User: Which surface of the target does this minibinder cover? The target is a DoxX-like family protein from Lewinellaceae.

Target sequence: MSREKIGLALWGLAGLALLASGTAKVFGAEMMVNALGANTLWVGLIEWACVLAMFLPTTRQLGFFLCASYLGGVIATEWLTMGGVPIPGLVLNTLLYVGIALYSPSAMGYLLGGNKVE

Starting binder: DIEEKIMETMQKIMKVTMKILETAIDAVKNPENYEELEKKMEKLFEEWLELLKEFLELIIEKLSQ

The predicted pose of the binder on its target:
Amino acid sequence: MSREKIGLALWGLAGLALLASGTAKVFGAEMMVNALGANTLWVGLIEWACVLAMFLPTTRQLGFFLCASYLGGVIATEWLTMGGVPIPGLVLNTLLYVGIALYSPSAMGYLLGGNKVE
Amino acid sequence: DIEEKIMETMQKIMKVTMKILETAIDAVKNPENYEELEKKMEKLFEEWLELLKEFLELIIEKLSQ
Repeated sequence: MSREKIGLALWGLAGLALLASGTAKVFGAEMMVNALGANTLWVGLIEWACVLAMFLPTTRQLGFFLCASYLGGVIATEWLTMGGVPIPGLVLNTLLYVGIALYSPSAMGYLLGGNKVE
Repeated sequence: DIEEKIMETMQKIMKVTMKILETAIDAVKNPENYEELEKKMEKLFEEWLELLKEFLELIIEKLSQ
């Protein structure tokens, strides 16, 4: 399996997990509403938008940015509100970064600081 | 140039996001430093929120053009 295909599998898996999580939020799963309160629907819709942007070829680069940024926010929010390192978010964000880097090193370079293509 | 500012803000957000991930990994590896790393996470999250706000303001400005 090529590096590109392995990368696609990893960021795609992270995307599917985010999609499932967003679906739970949109439909108001009790655990999500207990954690997020009144914002549960909006967070789910935002999560869907990030994932859809990543799965569409025309917006994929924007989607990589949105999903990575969202997962960073999730890690920080869950740690600071729940009192502990959130392992699921850590795993997903790691999968996303590794997946993007393997899939397209140039896309990863663009995300991290405008490429080292100096 | 609004598009250049948007890109700069996106890059800053990605740098903060990477530091958040690294801080979380550090906390798993070095649990004795948890309290120090938690304070670092608080600062990173504040920075992340400010940059996200800036990003959204720039997007709204661009859509208004």

Expert: It covers a mostly hydrophobic, mostly helical surface that includes the target's Phe65, Ser69, Trp79, Leu80, Leu90 and Tyr97. The binder's first helix reaches from target Tyr110 to the loop at Val85, while its second runs back from Trp79 to Phe65. All structures and changes in binding described here are computed predictions, with no measurement to confirm them.

User: Each step mutates the parent, the best design so far. What does K15S do?

Expert: The modelled interface deteriorates sharply. Binder Lys15, in the first helix, only grazes target Leu112, yet with serine the complex cannot be placed reliably. So light a contact does not explain the loss, though serine's lower helix propensity may contribute. The parent stays.

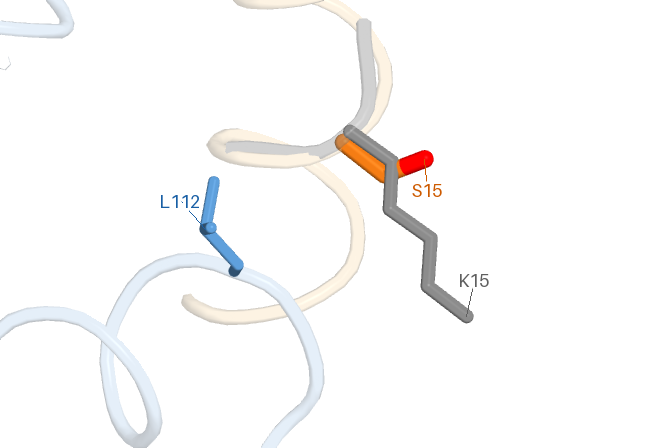
K15S near target Leu112, with the old side chain gray, the new one orange and target residues blue. In every panel, a dashed line is a polar contact in that particular model; the text counts only contacts that most of the models share.

User: What about I13T/E38D?

Expert: The modelled interface improves, and this pair becomes the parent. In the binder's first helix, Thr13 rests against target Phe65 as isoleucine did. In the second, Glu38 lay against target Trp79, whereas Asp38 hydrogen-bonds to it. The shorter side chain may position its carboxylate better for the indole NH, but neither mutation can be credited alone.

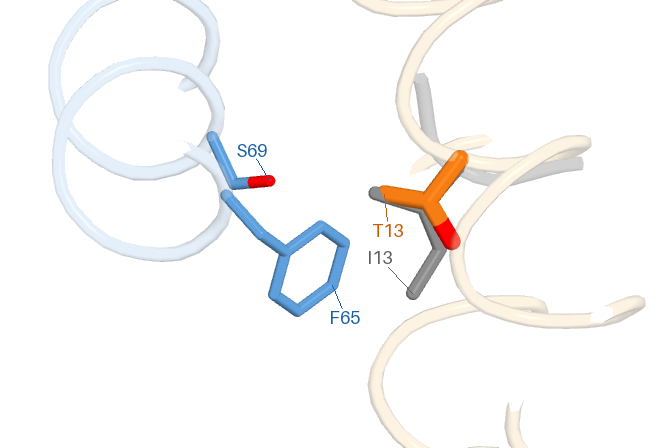
I13T beside target Phe65 and Ser69.

User: How does T23E/A24G fare?

Expert: Here the modelled interface deteriorates greatly, so the pair is dropped. In the parent, binder Thr23 leans on target Trp79, and Ala24 sits lightly among target Ile75, Trp79, Val85 and Leu90. The variant has no trustworthy bound arrangement. A charge beside this hydrophobic patch could be costly, as could a helix-loosening glycine.

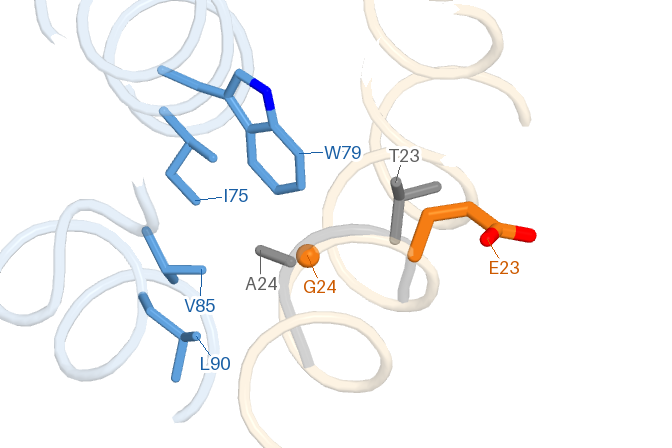
T23E/A24G laid onto the parent's pose, with target Ile75, Trp79, Val85 and Leu90.

User: And A27Q?

Expert: A large deterioration of the modelled interface follows. Binder Ala27, late in the first helix, sets its methyl group against target Trp79. With glutamine, the prediction settles on no dependable position, which suggests that a long polar side chain fits poorly so close to the ring. Alanine stays.

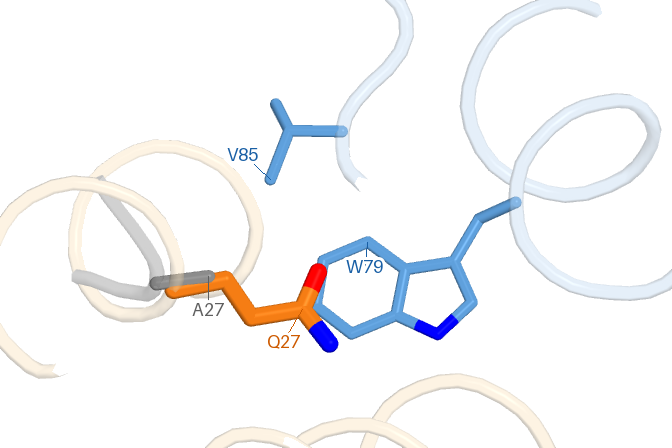
A27Q laid onto the parent's pose, near target Trp79 and Val85.

User: What happens with M14I/V28Y?

Expert: The modelled interface deteriorates severely, and neither mutation is kept. Binder Met14 nestles among target Phe65, Ala68, Tyr97 and Leu111, while Val28 meets target Val85. The variant's placement is uncertain. Branched isoleucine may be unable to follow methionine's flexible path, or tyrosine may crowd the target's loop.

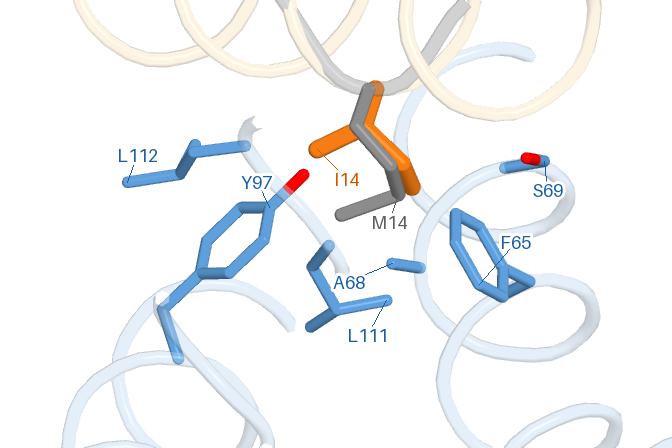
M14I among target Phe65, Ala68, Ser69, Tyr97, Leu111 and Leu112.

User: Where does T13Y/L21Y lead?

Expert: To a steep deterioration of the modelled interface, leaving the parent unchanged. Binder Thr13 contacts target Phe65, and Leu21 fits against target Leu90, Asn93 and Tyr97. With both turned to tyrosine, no reliable complex emerges. An aromatic ring could overfill the space around position 21, although position 13 may share the blame.

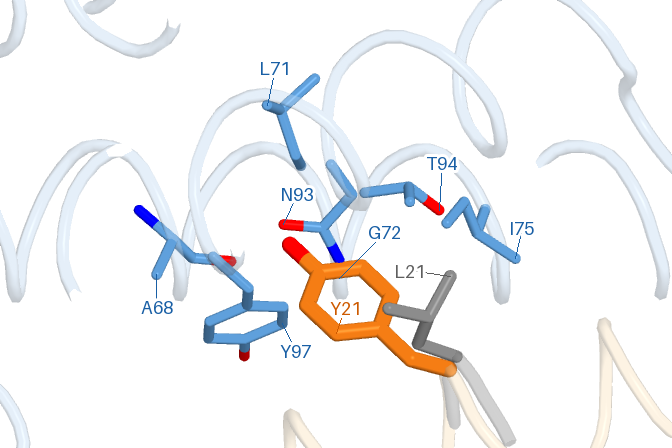
L21Y laid onto the parent's pose, with target Ala68, Leu71, Gly72, Ile75, Asn93, Thr94 and Tyr97.

User: What is the result of D38H/E46K?

Expert: The modelled interface deteriorates heavily, and the pair is set aside. Binder Asp38 hydrogen-bonds to target Trp79, while Glu46, also in the second helix, has no consistent target contact. The variant cannot be positioned with confidence. Histidine may suit the spot beside Trp79 poorly, but the charge reversal could also disturb the binder itself.

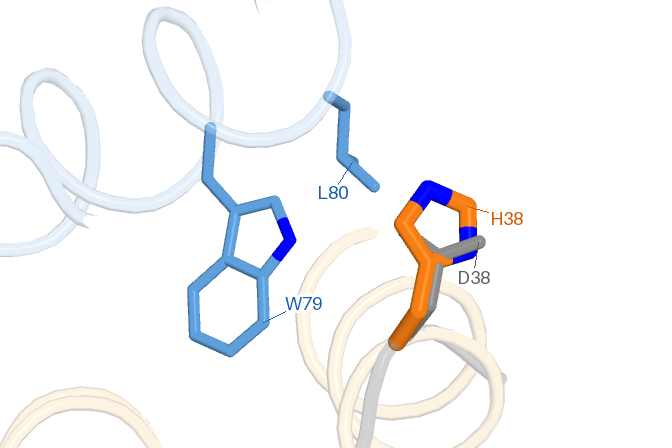
D38H near target Trp79 and Leu80.

User: How about F45G?

Expert: With this mutation the modelled interface deteriorates. Binder Phe45, midway along the second helix, covers target Ala76 and Leu80, whereas glycine just brushes Ala76. Binder Trp48 also loses its packing against target Ser69. Elsewhere, the backbone of binder Met18 gains a hydrogen bond to target Tyr97, and binder Ala24 settles against target Leu90. These gains apparently cannot repay the missing ring, so phenylalanine stays.

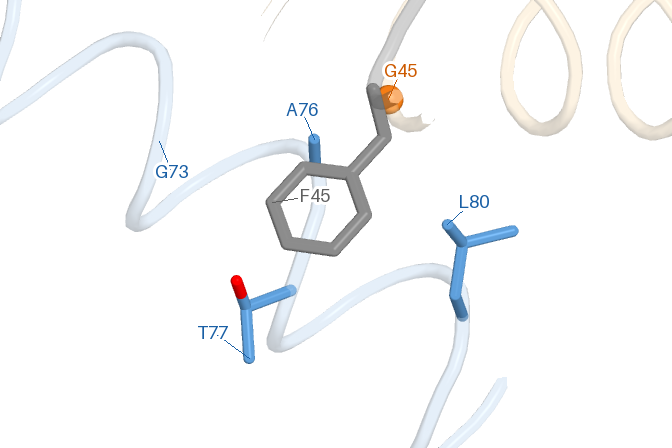
F45G opposite target Gly73, Ala76, Thr77 and Leu80.

User: What does A24T do?

Expert: The modelled interface deteriorates, and the parent keeps alanine. Binder Ala24 makes only light contact with its hydrophobic surroundings, while threonine presses against target Ile75 and Leu90. Closer contact is not necessarily favorable: threonine may bury a hydroxyl without a partner, and its branching suits a helix less well.

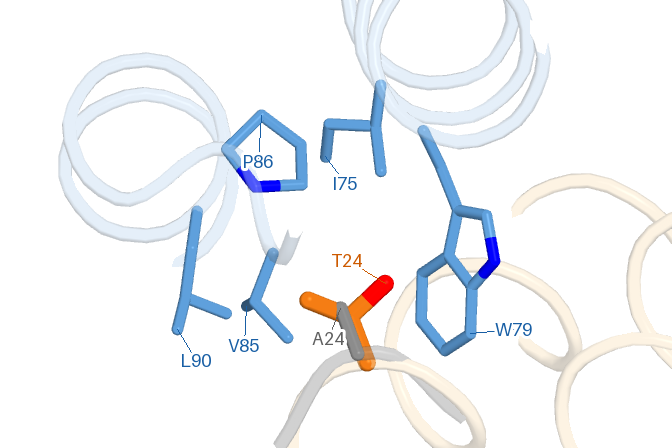
A24T among target Ile75, Trp79, Val85, Pro86 and Leu90.

User: And T17N?

Expert: The modelled interface improves greatly, making this the new parent. Binder Thr17, in the middle of the first helix, only skims target Ala68, Ser69, Gly72, Asn93 and Tyr97. Asparagine lies against Ser69 and hydrogen-bonds to it. Binder Phe45 also gains contact with target Thr77, while binder Ile20 loses contact with target Ala76. The likely benefit is an amide that reaches a polar partner within a largely nonpolar surface.

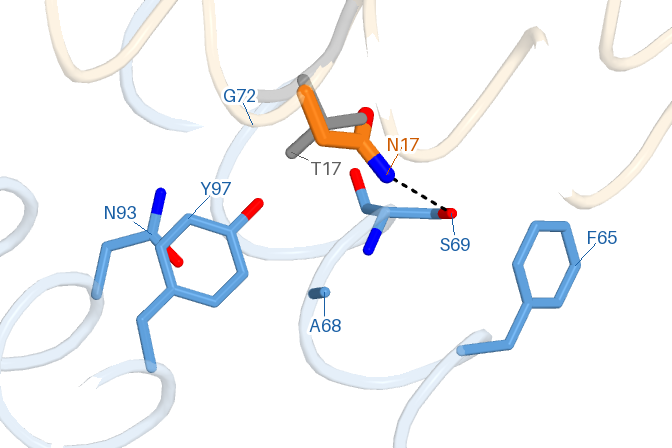
T17N with target Phe65, Ala68, Ser69, Gly72, Asn93 and Tyr97.

User: What comes of M10F/K15W?

Expert: The modelled interface deteriorates markedly, so the parent stands. Binder Met10 rests on target Phe65, and Lys15 is at the fringe of target Leu112. With both aromatics present, there is no dependable bound arrangement. Either ring may be awkward to accommodate, though bulk cannot explain the earlier loss with serine at position 15.

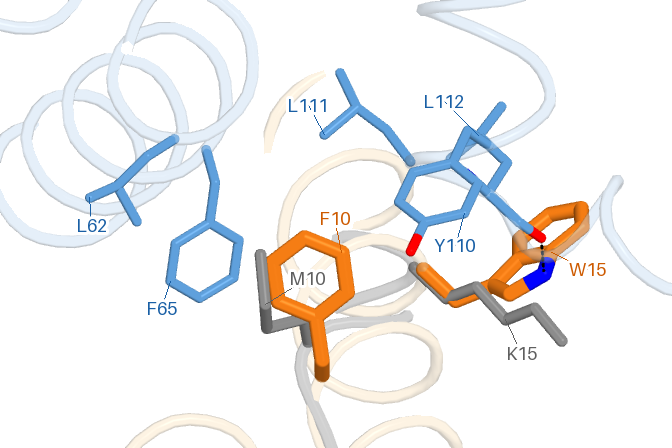
M10F/K15W near target Leu62, Phe65, Tyr110, Leu111 and Leu112.

User: What about M10Y by itself?

Expert: Again the modelled interface deteriorates sharply, and methionine stays. Binder Tyr10 keeps the contact with target Phe65 and adds target Tyr110 and Leu111. However, binder Gln11 loses its hydrogen bond to the Tyr110 backbone and its contact with Leu112, and binder Phe45 parts from target Thr77. The rigid ring may shift the binder's seating, which would also fit the result with M10F/K15W.

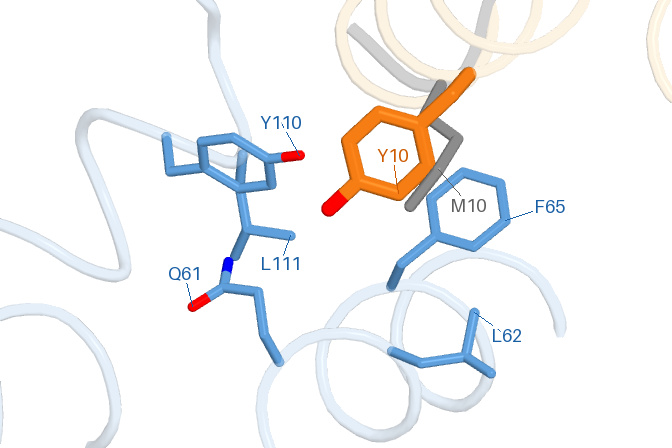
M10Y with target Gln61, Leu62, Phe65, Tyr110 and Leu111.

User: How does L52M fare?

Expert: It improves the modelled interface and is carried into the parent. Binder Leu52, in the second helix, hardly reaches target Phe65 and Ser69, whereas methionine sits against Ser69. Its longer, unbranched side chain probably fills space that leucine leaves open.

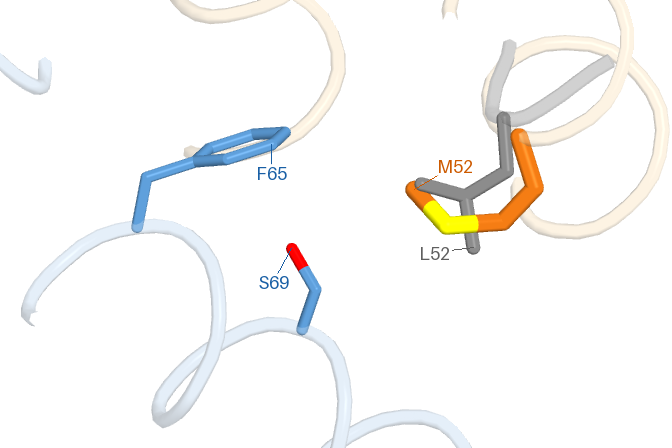
L52M beside target Phe65 and Ser69.

User: What happens with Y34F/D38T?

Expert: The modelled interface is essentially unchanged, so the parent is retained. Binder Tyr34 lies against target Trp79 and Gly84, hydrogen-bonding to Trp79 and the Gly84 backbone. Phenylalanine gives up those bonds but keeps the packing and adds target Gly83. Binder Thr38 hydrogen-bonds to Trp79 as aspartate did. The tyrosine hydroxyl and the negative charge both seem dispensable, although opposing effects could be cancelling.

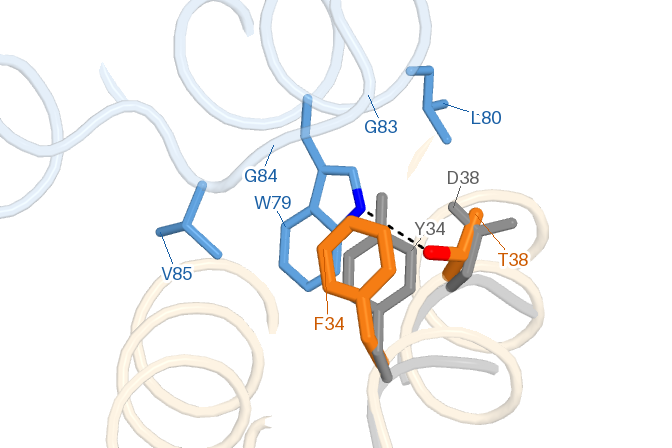
Y34F/D38T with target Trp79, Leu80, Gly83, Gly84 and Val85.

User: And I25Y?

Expert: The modelled interface holds about level, and isoleucine stays. Binder Ile25 touches target Leu90, and tyrosine preserves that contact while adding a hydrogen bond to target Thr94. The ring evidently has room, but the bond may do little more than replace one with water.

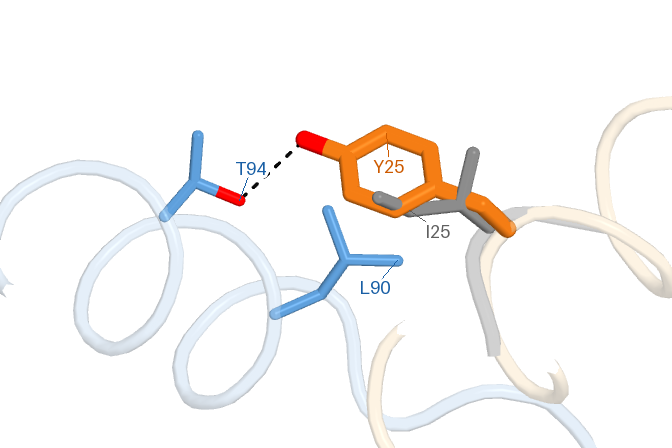
I25Y near target Leu90 and Thr94.

User: What does M7Q/N17H do?

Expert: It makes the modelled interface deteriorate drastically, and the pair is discarded. In the parent, binder Met7 lies against target Tyr110, and Asn17 hydrogen-bonds to target Ser69. The variant has no reliable placement. Histidine may not reproduce asparagine's geometry, and glutamine is a less hydrophobic partner for Tyr110, so either could be responsible.

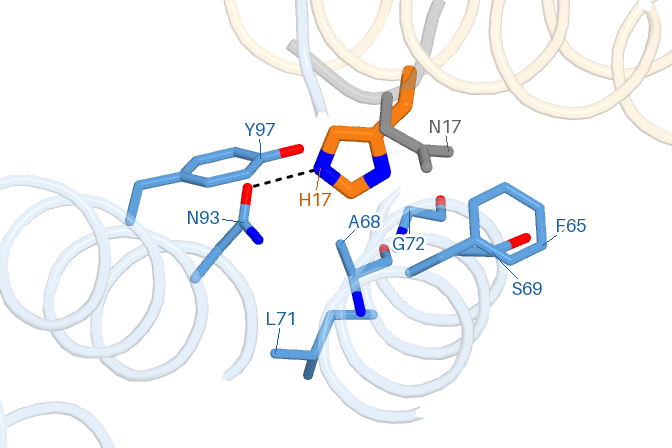
N17H among target Phe65, Ala68, Ser69, Leu71, Gly72, Asn93 and Tyr97.

User: Which design is best overall?

Expert: The one carrying I13T/T17N/E38D/L52M. Its modelled interface is confidently predicted and greatly improved over the start.

Final binder: DIEEKIMETMQKTMKVNMKILETAIDAVKNPENYEELDKKMEKLFEEWLELMKEFLELIIEKLSQ

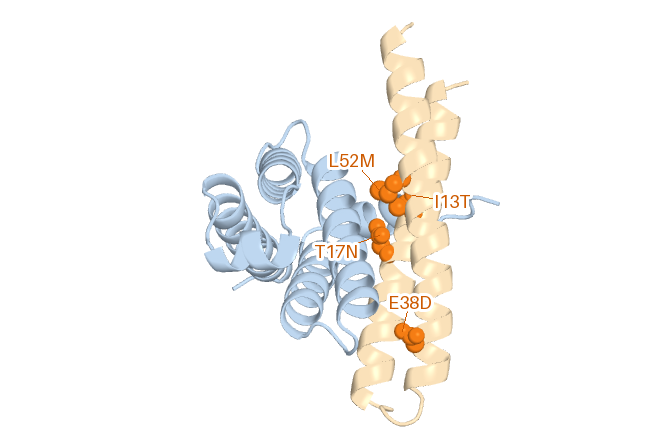
The whole final complex, with the target pale blue, the binder pale orange and the side chains that differ from the start as orange spheres.

User: What does this target want from a binder?

Expert: The predictions favor a close hydrophobic fit with a few well-placed polar groups. In the binder's first helix, that means flexible methionine at position 10 against target Phe65, with Met14 and Leu21 covering the area around target Tyr97, though those two change only in paired mutations. Alanine is favored at 24 and 27, near target Leu90 and Trp79. In the second helix, Phe45 supplies a large hydrophobic face for target Ala76, Thr77 and Leu80.

Target Ser69 is the clearest site of predicted gain, with binder Asn17 providing a hydrogen bond and Met52 packing alongside. Target Trp79 accepts an aromatic ring at binder position 34 and a short hydrogen-bonding side chain, aspartate or threonine, at 38. Position 25 tolerates either isoleucine or tyrosine.

The predictions argue against aromatic rings at binder position 10, enlarging 24 or 27, stripping the ring from 45, and replacing Lys15 with serine. Extra contacts help in these models only when the side chain suits the space and the rest of the interface stays well seated.